Designing a minibinder against an actinomycete NUDIX hydrolase

The target is a NUDIX hydrolase from Actinomycetes, or possibly one domain of it. Its binding site spans strands, a neighbouring helical surface and loops near both ends of the chain.

Target sequence: MTDIVKRNARAILLDGDELVLIKRTKPDREPYWVSVGGGVEEEDATIEAALHREVFEELGGKLERAELVHLITDGLEGGVGVQHIFAARLESMDLAARTGTEFDKPERGGYEVVRVPFTAQAVRELNLMPPELAEFIATNTDAITSVLDTPIREA

Starting binder, 88 residues: DEEEIEKKVKELSEDFKKKAEEIAKKYIKENGASDGDTEDIEEIVEILVKIAYLFFTQAYRRGDKKAEEISEEFLKNLEPFLKKFFKR

Here is the predicted structure of the unmutated complex.
Amino acid sequence: MTDIVKRNARAILLDGDELVLIKRTKPDREPYWVSVGGGVEEEDATIEAALHREVFEELGGKLERAELVHLITDGLEGGVGVQHIFAARLESMDLAARTGTEFDKPERGGYEVVRVPFTAQAVRELNLMPPELAEFIATNTDAITSVLDTPIREA
Amino acid sequence: DEEEIEKKVKELSEDFKKKAEEIAKKYIKENGASDGDTEDIEEIVEILVKIAYLFFTQAYRRGDKKAEEISEEFLKNLEPFLKKFFKR
């Protein structure tokens, strides 16, 4: 039997009509791109609260809106991880205010905030990880935009 | 109009929920899930229903893809998702 042993919150983060990503550069490997986000911690009141915390830690950022739009599972030692994928709009960003510790450790490699057009072509041209997230974004750009432009309805 | 869209979305979401719950119940029965696994699966289904509601709403409004086709796609992917999640 397998339990959920890790929960993550990650944003498909829009600033206007651009997708905001983190470009990772590490020694001895090709660059790759990841969404803003990370692990949900015990101190987080909700999974969405974890997303807000991660956006602040990584960007000094504040979200105008976030909506859960996808789940991705990871096989992990001892269980499963669940990536909670939010569509989100960035209200503001202040890189000088970010508090993430990875930016103080050059041995961890580069962390560069980048913007790309929010289009299927731009997303597919990147080595965006994980590939399942890249494909979800590329096939759903219009739906994601529409979700962020309208209120949520309860199911 | 918006009232008509909301009615259609609610009806499709209820149908999706019923079908998703049946798939999950079948999976739980066939694989002997623990009480903890059962709670996790039920949580996942509730989340997926909320996500589907959003996509059904947008599909009706935009005309990009029929909402029923989206429902079928989500249901088609549910059992593989559960298998990946609860390998036994």

All structures and binding outcomes here come from computation, not from experiment. Each variant is made from, and compared with, the best design so far, called the reference. Mutated positions always belong to the binder.

Y53 in helix 2 touches target A155, and F85 in helix 3 rests against target I4 and V80. What follows from Y to F at position 53 together with F to Y at position 85?

Result: The variant ranks far lower, and no reliable binding arrangement is predicted. One ring loses a hydroxyl while another gains one beside nonpolar residues, and either change could be responsible.

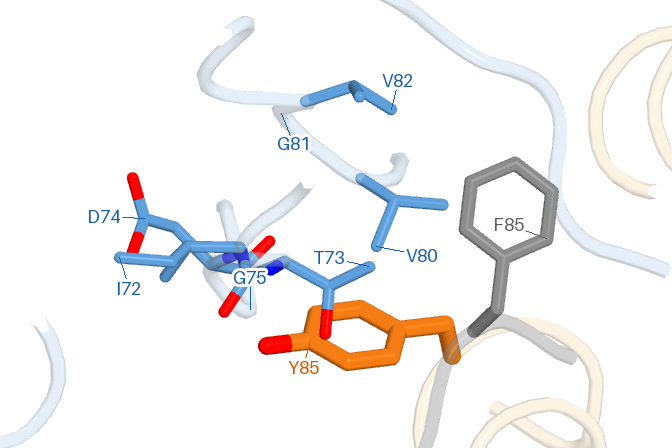
F to Y at position 85, overlaid on the reference pose, with the old side chain gray, the new one orange and target residues, including T73, V80 and V82, blue. In every panel, a dashed line is a polar contact in that particular model; the text follows the consensus of the predictions, so the two can differ.

K50 in helix 2 has no stable contact with the target. What does K to E at position 50 do?

Result: The ranking is essentially unchanged. Glutamate finds no partner either, which probably explains why the charge reversal is tolerated.

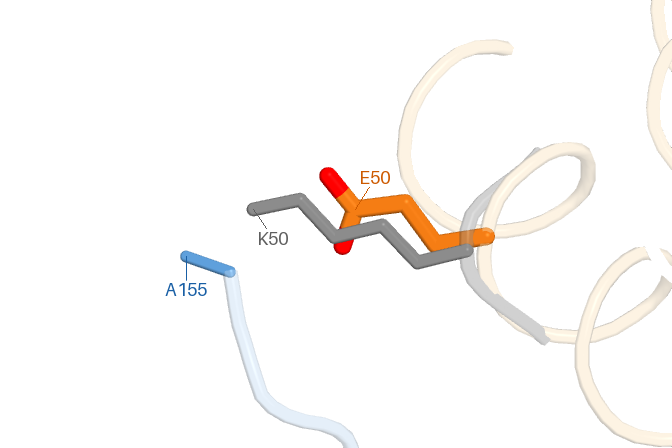
K to E at position 50, with target A155.

Its neighbour V49 also lacks a lasting target contact. How does V to E at position 49 fare?

Result: It ranks about level with the reference. E49 stays out of the interface, and binder R62 loses its hydrogen bond to target S146 at no apparent cost.

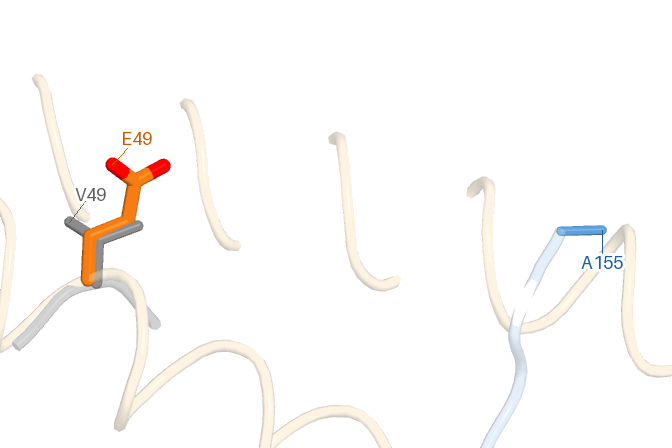
V to E at position 49, with target A155.

S71 in helix 3 does not consistently touch the target. What comes of S to Q at position 71?

Result: This is a better predicted binder and becomes the reference. The contacts do not explain why: Q71 gains none, while binder E6 loses its salt bridge to target R153 and binder L48 loosens from target L71. Glutamine's greater tendency to form helices may contribute.

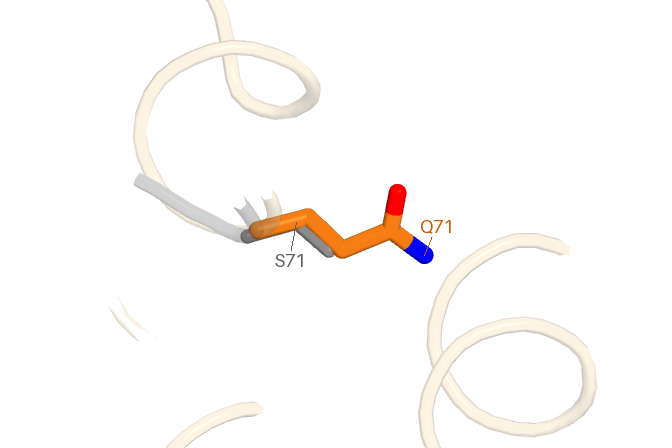
S to Q at position 71, with no target residue near enough to show.

I51 in helix 2 sits against target L68, V69 and H70, while F86 in helix 3 grazes target T2. What happens with I to V at position 51 plus F to Y at position 86?

Result: The pair gives a far poorer predicted binder with no dependable placement on the target. Valine may be too short to cover the strand surface, although its effect cannot be separated from the tyrosine's.

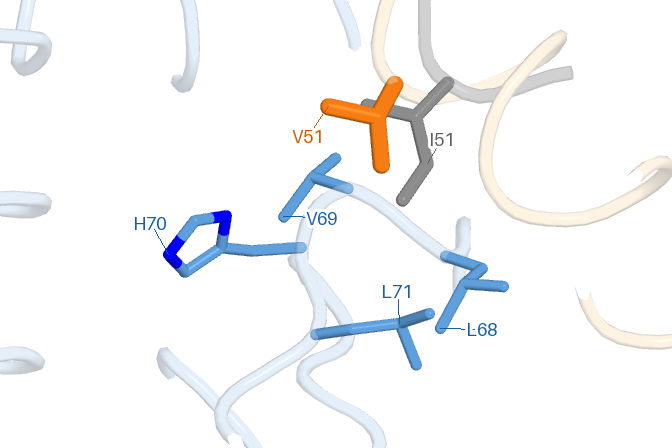
I to V at position 51, with target L68, V69, H70 and L71.

L48 in helix 2 now only brushes target L71. Does L to V at position 48 change the ranking?

Result: Hardly at all. Valine no longer keeps the contact, suggesting that so light a touch contributes little.

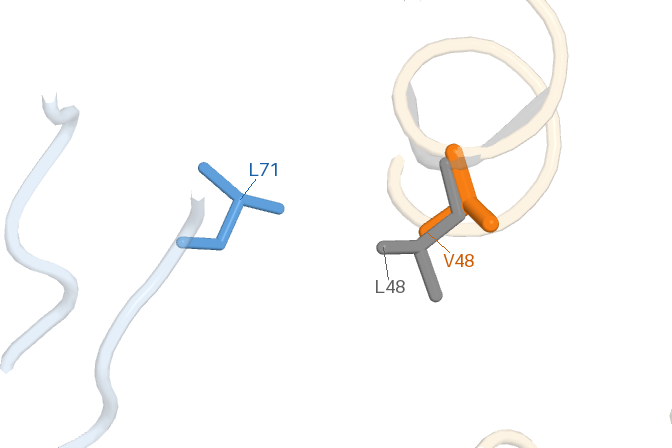
L to V at position 48, with target L71.

D40 in helix 2 lies against target I4 and near target D3. What is the effect of D to N at position 40?

Result: The variant ranks higher and is the new reference. Asparagine keeps the I4 contact with a similar shape but no charge, probably relieving repulsion from the acidic D3.

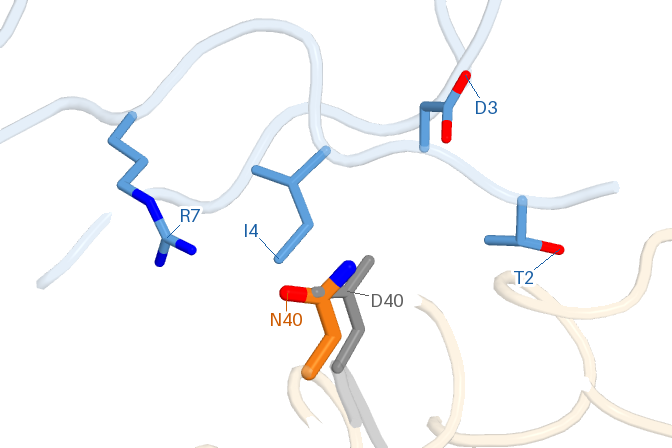
D to N at position 40, with target T2, D3, I4 and R7.

L54 in helix 2 contacts target V147. Where does L to F at position 54 rank?

Result: It ranks much lower, without a convincing modelled complex. Both side chains are hydrophobic, so the likely problem is that the larger, rigid ring does not fit.

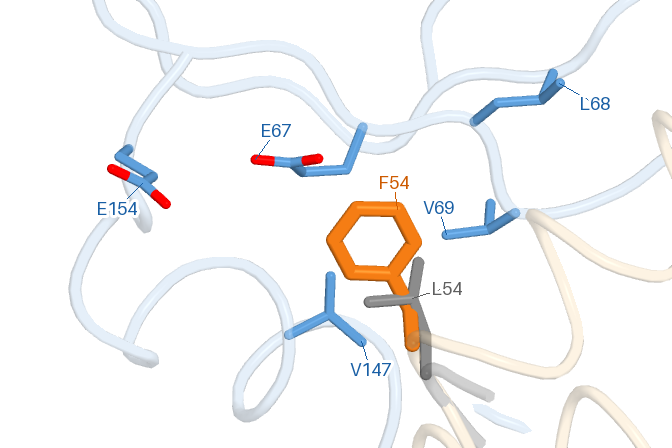
L to F at position 54, with target E67, L68, V69, V147 and E154.

K87, in the binder's terminal loop, has no regular target partner. What about K to I at position 87?

Result: Predicted binding is about the same. Isoleucine also makes no lasting contact, so its nonpolar surface apparently goes unused.

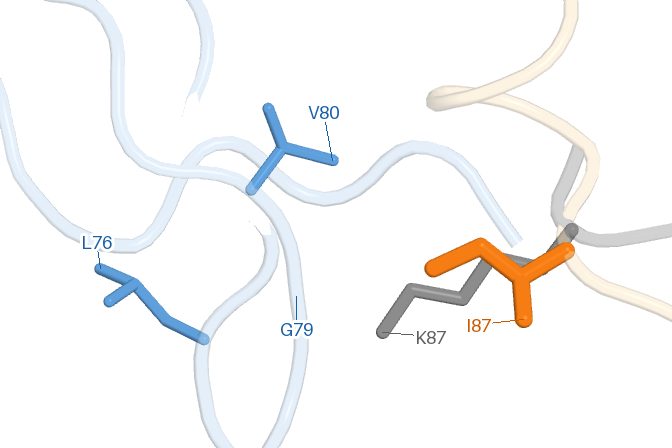
K to I at position 87, with target L76, G79 and V80.

R62 in helix 2 leans on target D142. How does R to L at position 62 compare?

Result: The two designs rank alike. Leucine touches target S146 instead, and binder D37 no longer sits near the like charge of target D3. A positive charge at position 62 seems dispensable.

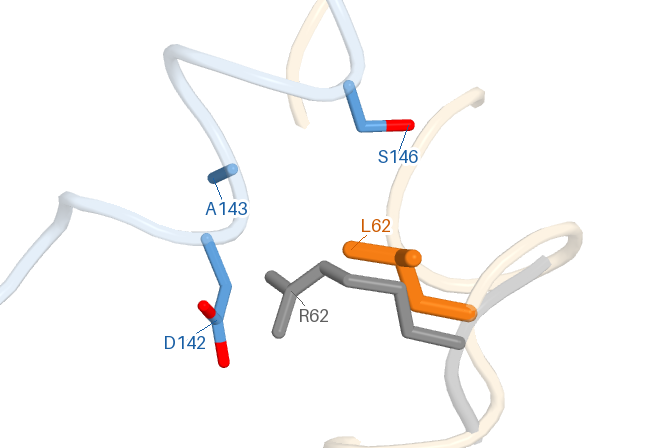
R to L at position 62, with target D142, A143 and S146.

E43 in helix 2 forms a salt bridge with target R7. What does E to K at position 43 bring?

Result: The variant is a far poorer predicted binder and cannot be placed reliably. Lysine removes the salt bridge and would face another positive charge, probably turning attraction into repulsion.

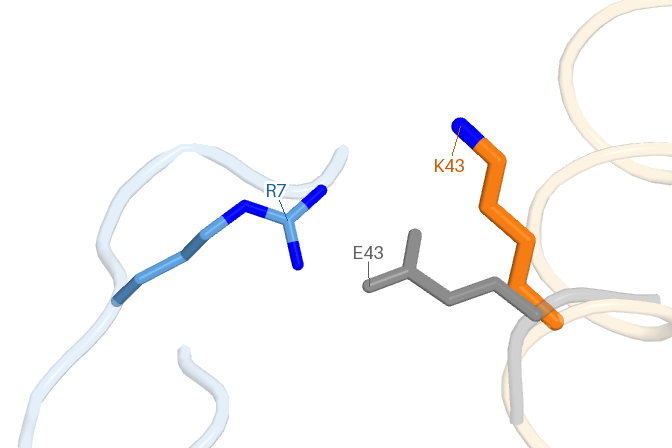
E to K at position 43, with target R7.

F55 in helix 2 nestles among target V69, F136, N140 and A143. How does F to V at position 55 turn out?

Result: It ranks far below the reference, and its binding geometry is uncertain. Valine probably cannot fill the space the ring occupies between the target's strand and helical surface.

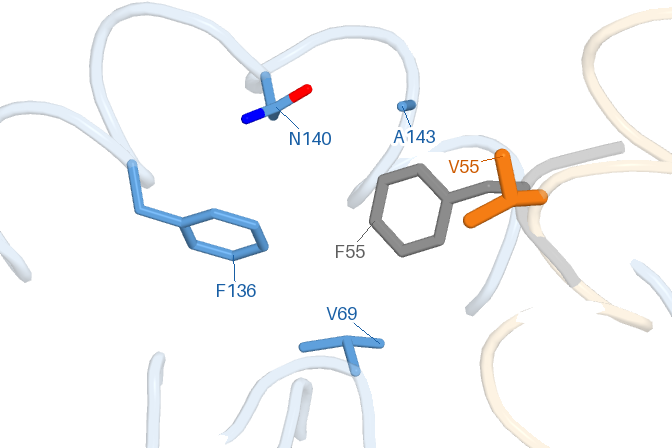
F to V at position 55, with target V69, F136, N140 and A143.

Q58 in helix 2 touches target S146 and V147 and hydrogen bonds to target T150, while K66, in a loop, has no stable target contact. What follows from Q to V at position 58 with K to R at position 66?

Result: The variant ranks higher, and both mutations enter the reference. V58 lies against S146, V147 and T150 without the hydrogen bond, and R66 remains unengaged. Binder L54 and R62 gain contacts with target I152 and S146 respectively, while binder F55 loses target A143. A snug fit of the compact valine is plausible, but neither mutation is tested alone.

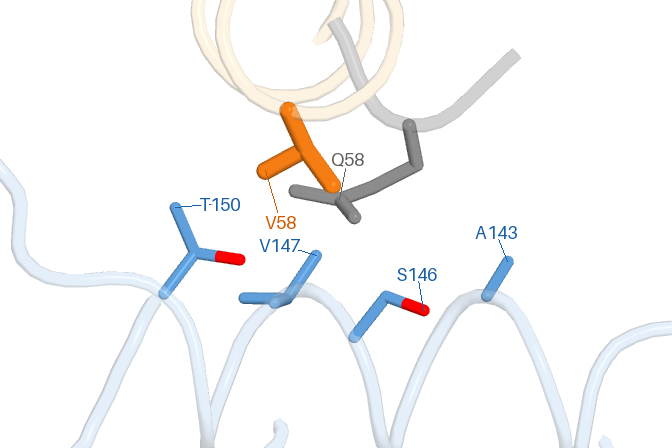
Q to V at position 58, with target A143, S146, V147 and T150.

P80 in helix 3 makes no persistent target contact. What does P to D at position 80 do?

Result: It gives a far better predicted binder, which becomes the reference. D80 only grazes target T73, but other contacts shift. Binder N40 gains a hydrogen bond to target D3, and binder I44 and F55 pick up target I4 and F136 respectively. Binder R62, F81 and F85 lose their respective contacts with target S146, L71 and V80. Proline cannot donate a backbone hydrogen bond, so replacing it may regularize the helix and help the binder settle.

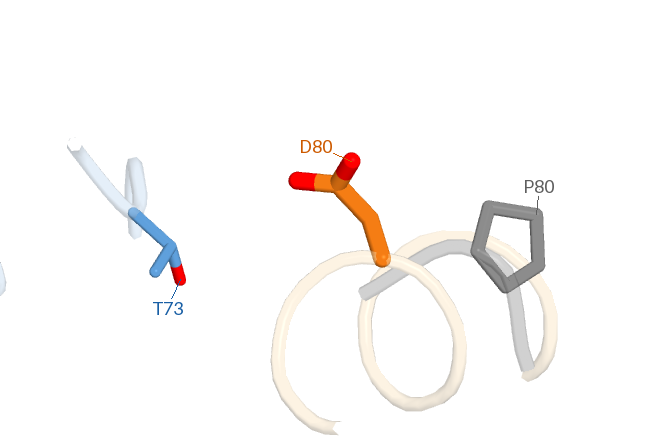
P to D at position 80, with target T73.

D15 in helix 1 lies away from the target. How does D to K at position 15 fare?

Result: It ranks about the same. Binder V58 gains a contact with target A143, but K15 itself is probably too distant for its charge to matter.

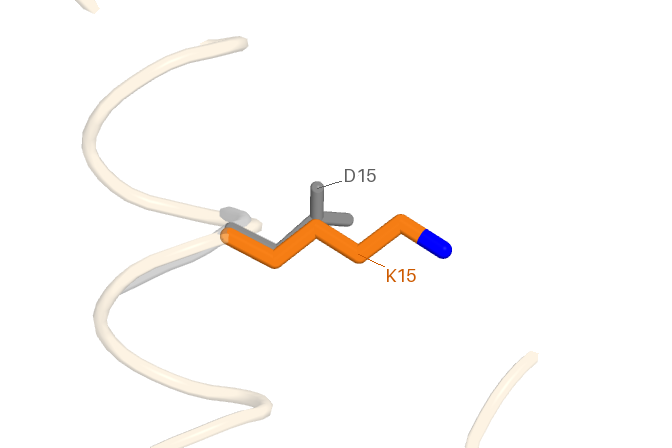
D to K at position 15, with no target residue near enough to show.

E6 in helix 1 has no lasting target contact in the current reference. What comes of E to R at position 6?

Result: The variant is a comparable predicted binder. R6 finds no partner, and binder R62 loses its contact with target D142, again suggesting that this pairing matters little.

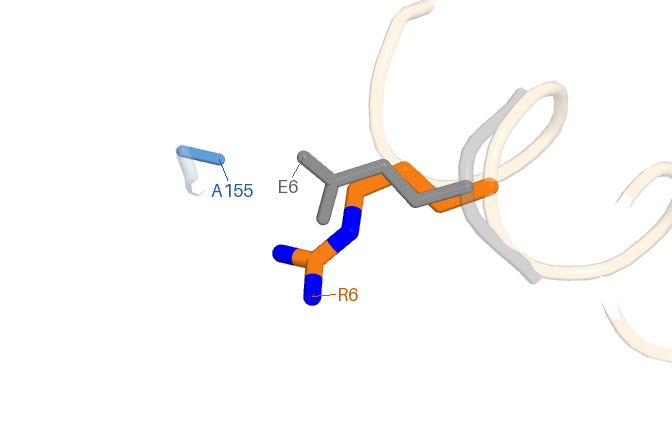
E to R at position 6, with target A155.

E22, also in helix 1, does not reach the target. Where does E to K at position 22 rank?

Result: It is roughly level with the reference, presumably because lysine stays clear of the interface too.

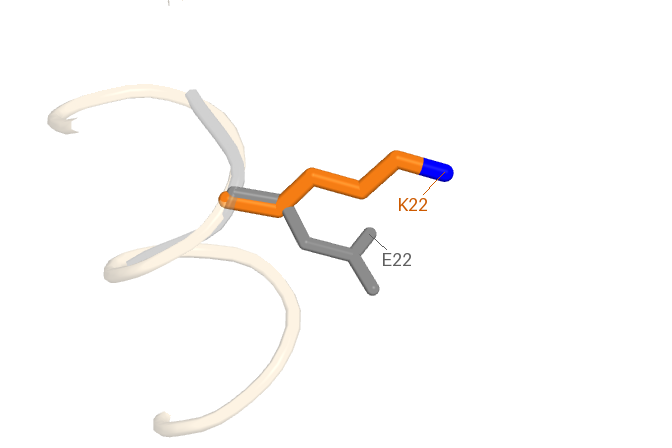
E to K at position 22, with no target residue near enough to show.

The best design overall is a far better predicted binder than the start, and its interface is modelled with confidence. It carries D to N at position 40, Q to V at position 58, K to R at position 66, S to Q at position 71 and P to D at position 80.

Final binder: DEEEIEKKVKELSEDFKKKAEEIAKKYIKENGASDGDTENIEEIVEILVKIAYLFFTVAYRRGDKRAEEIQEEFLKNLEDFLKKFFKR

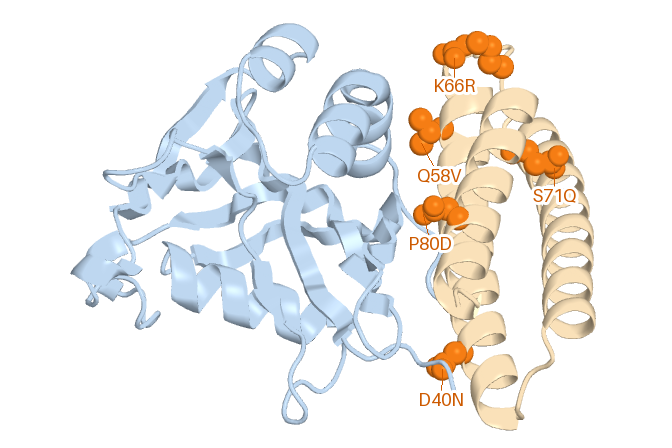
The final complex, with the target pale blue, the binder pale orange and side chains that differ from the start as orange spheres.

The predictions favor a binder that lays a closely fitted hydrophobic stripe along helix 2. Binder I44 and I47 cover target L71, binder I51 spans target L68 to H70, binder L54 and V58 meet target V147, and binder F55 reaches target V69, F136 and A143. Shape appears to matter: leucine is preferred to phenylalanine at position 54, but phenylalanine to valine at position 55. Isoleucine at 51 and valine at 58 are supported only by paired mutations, as are tyrosine at 53 and phenylalanine at 85.

Near the start of the target chain, the predictions favor an acidic residue at binder position 43 facing target R7, and a neutral amide at position 40 beside target D3. Helix 3, which adds contacts through N77, F81, K84 and F85, does better with glutamine at 71 and with aspartate in place of proline at 80. The charge reversals tried outside the interface offer little. The changes to avoid are a positive charge at 43, extra bulk at 54 and a small side chain at 55.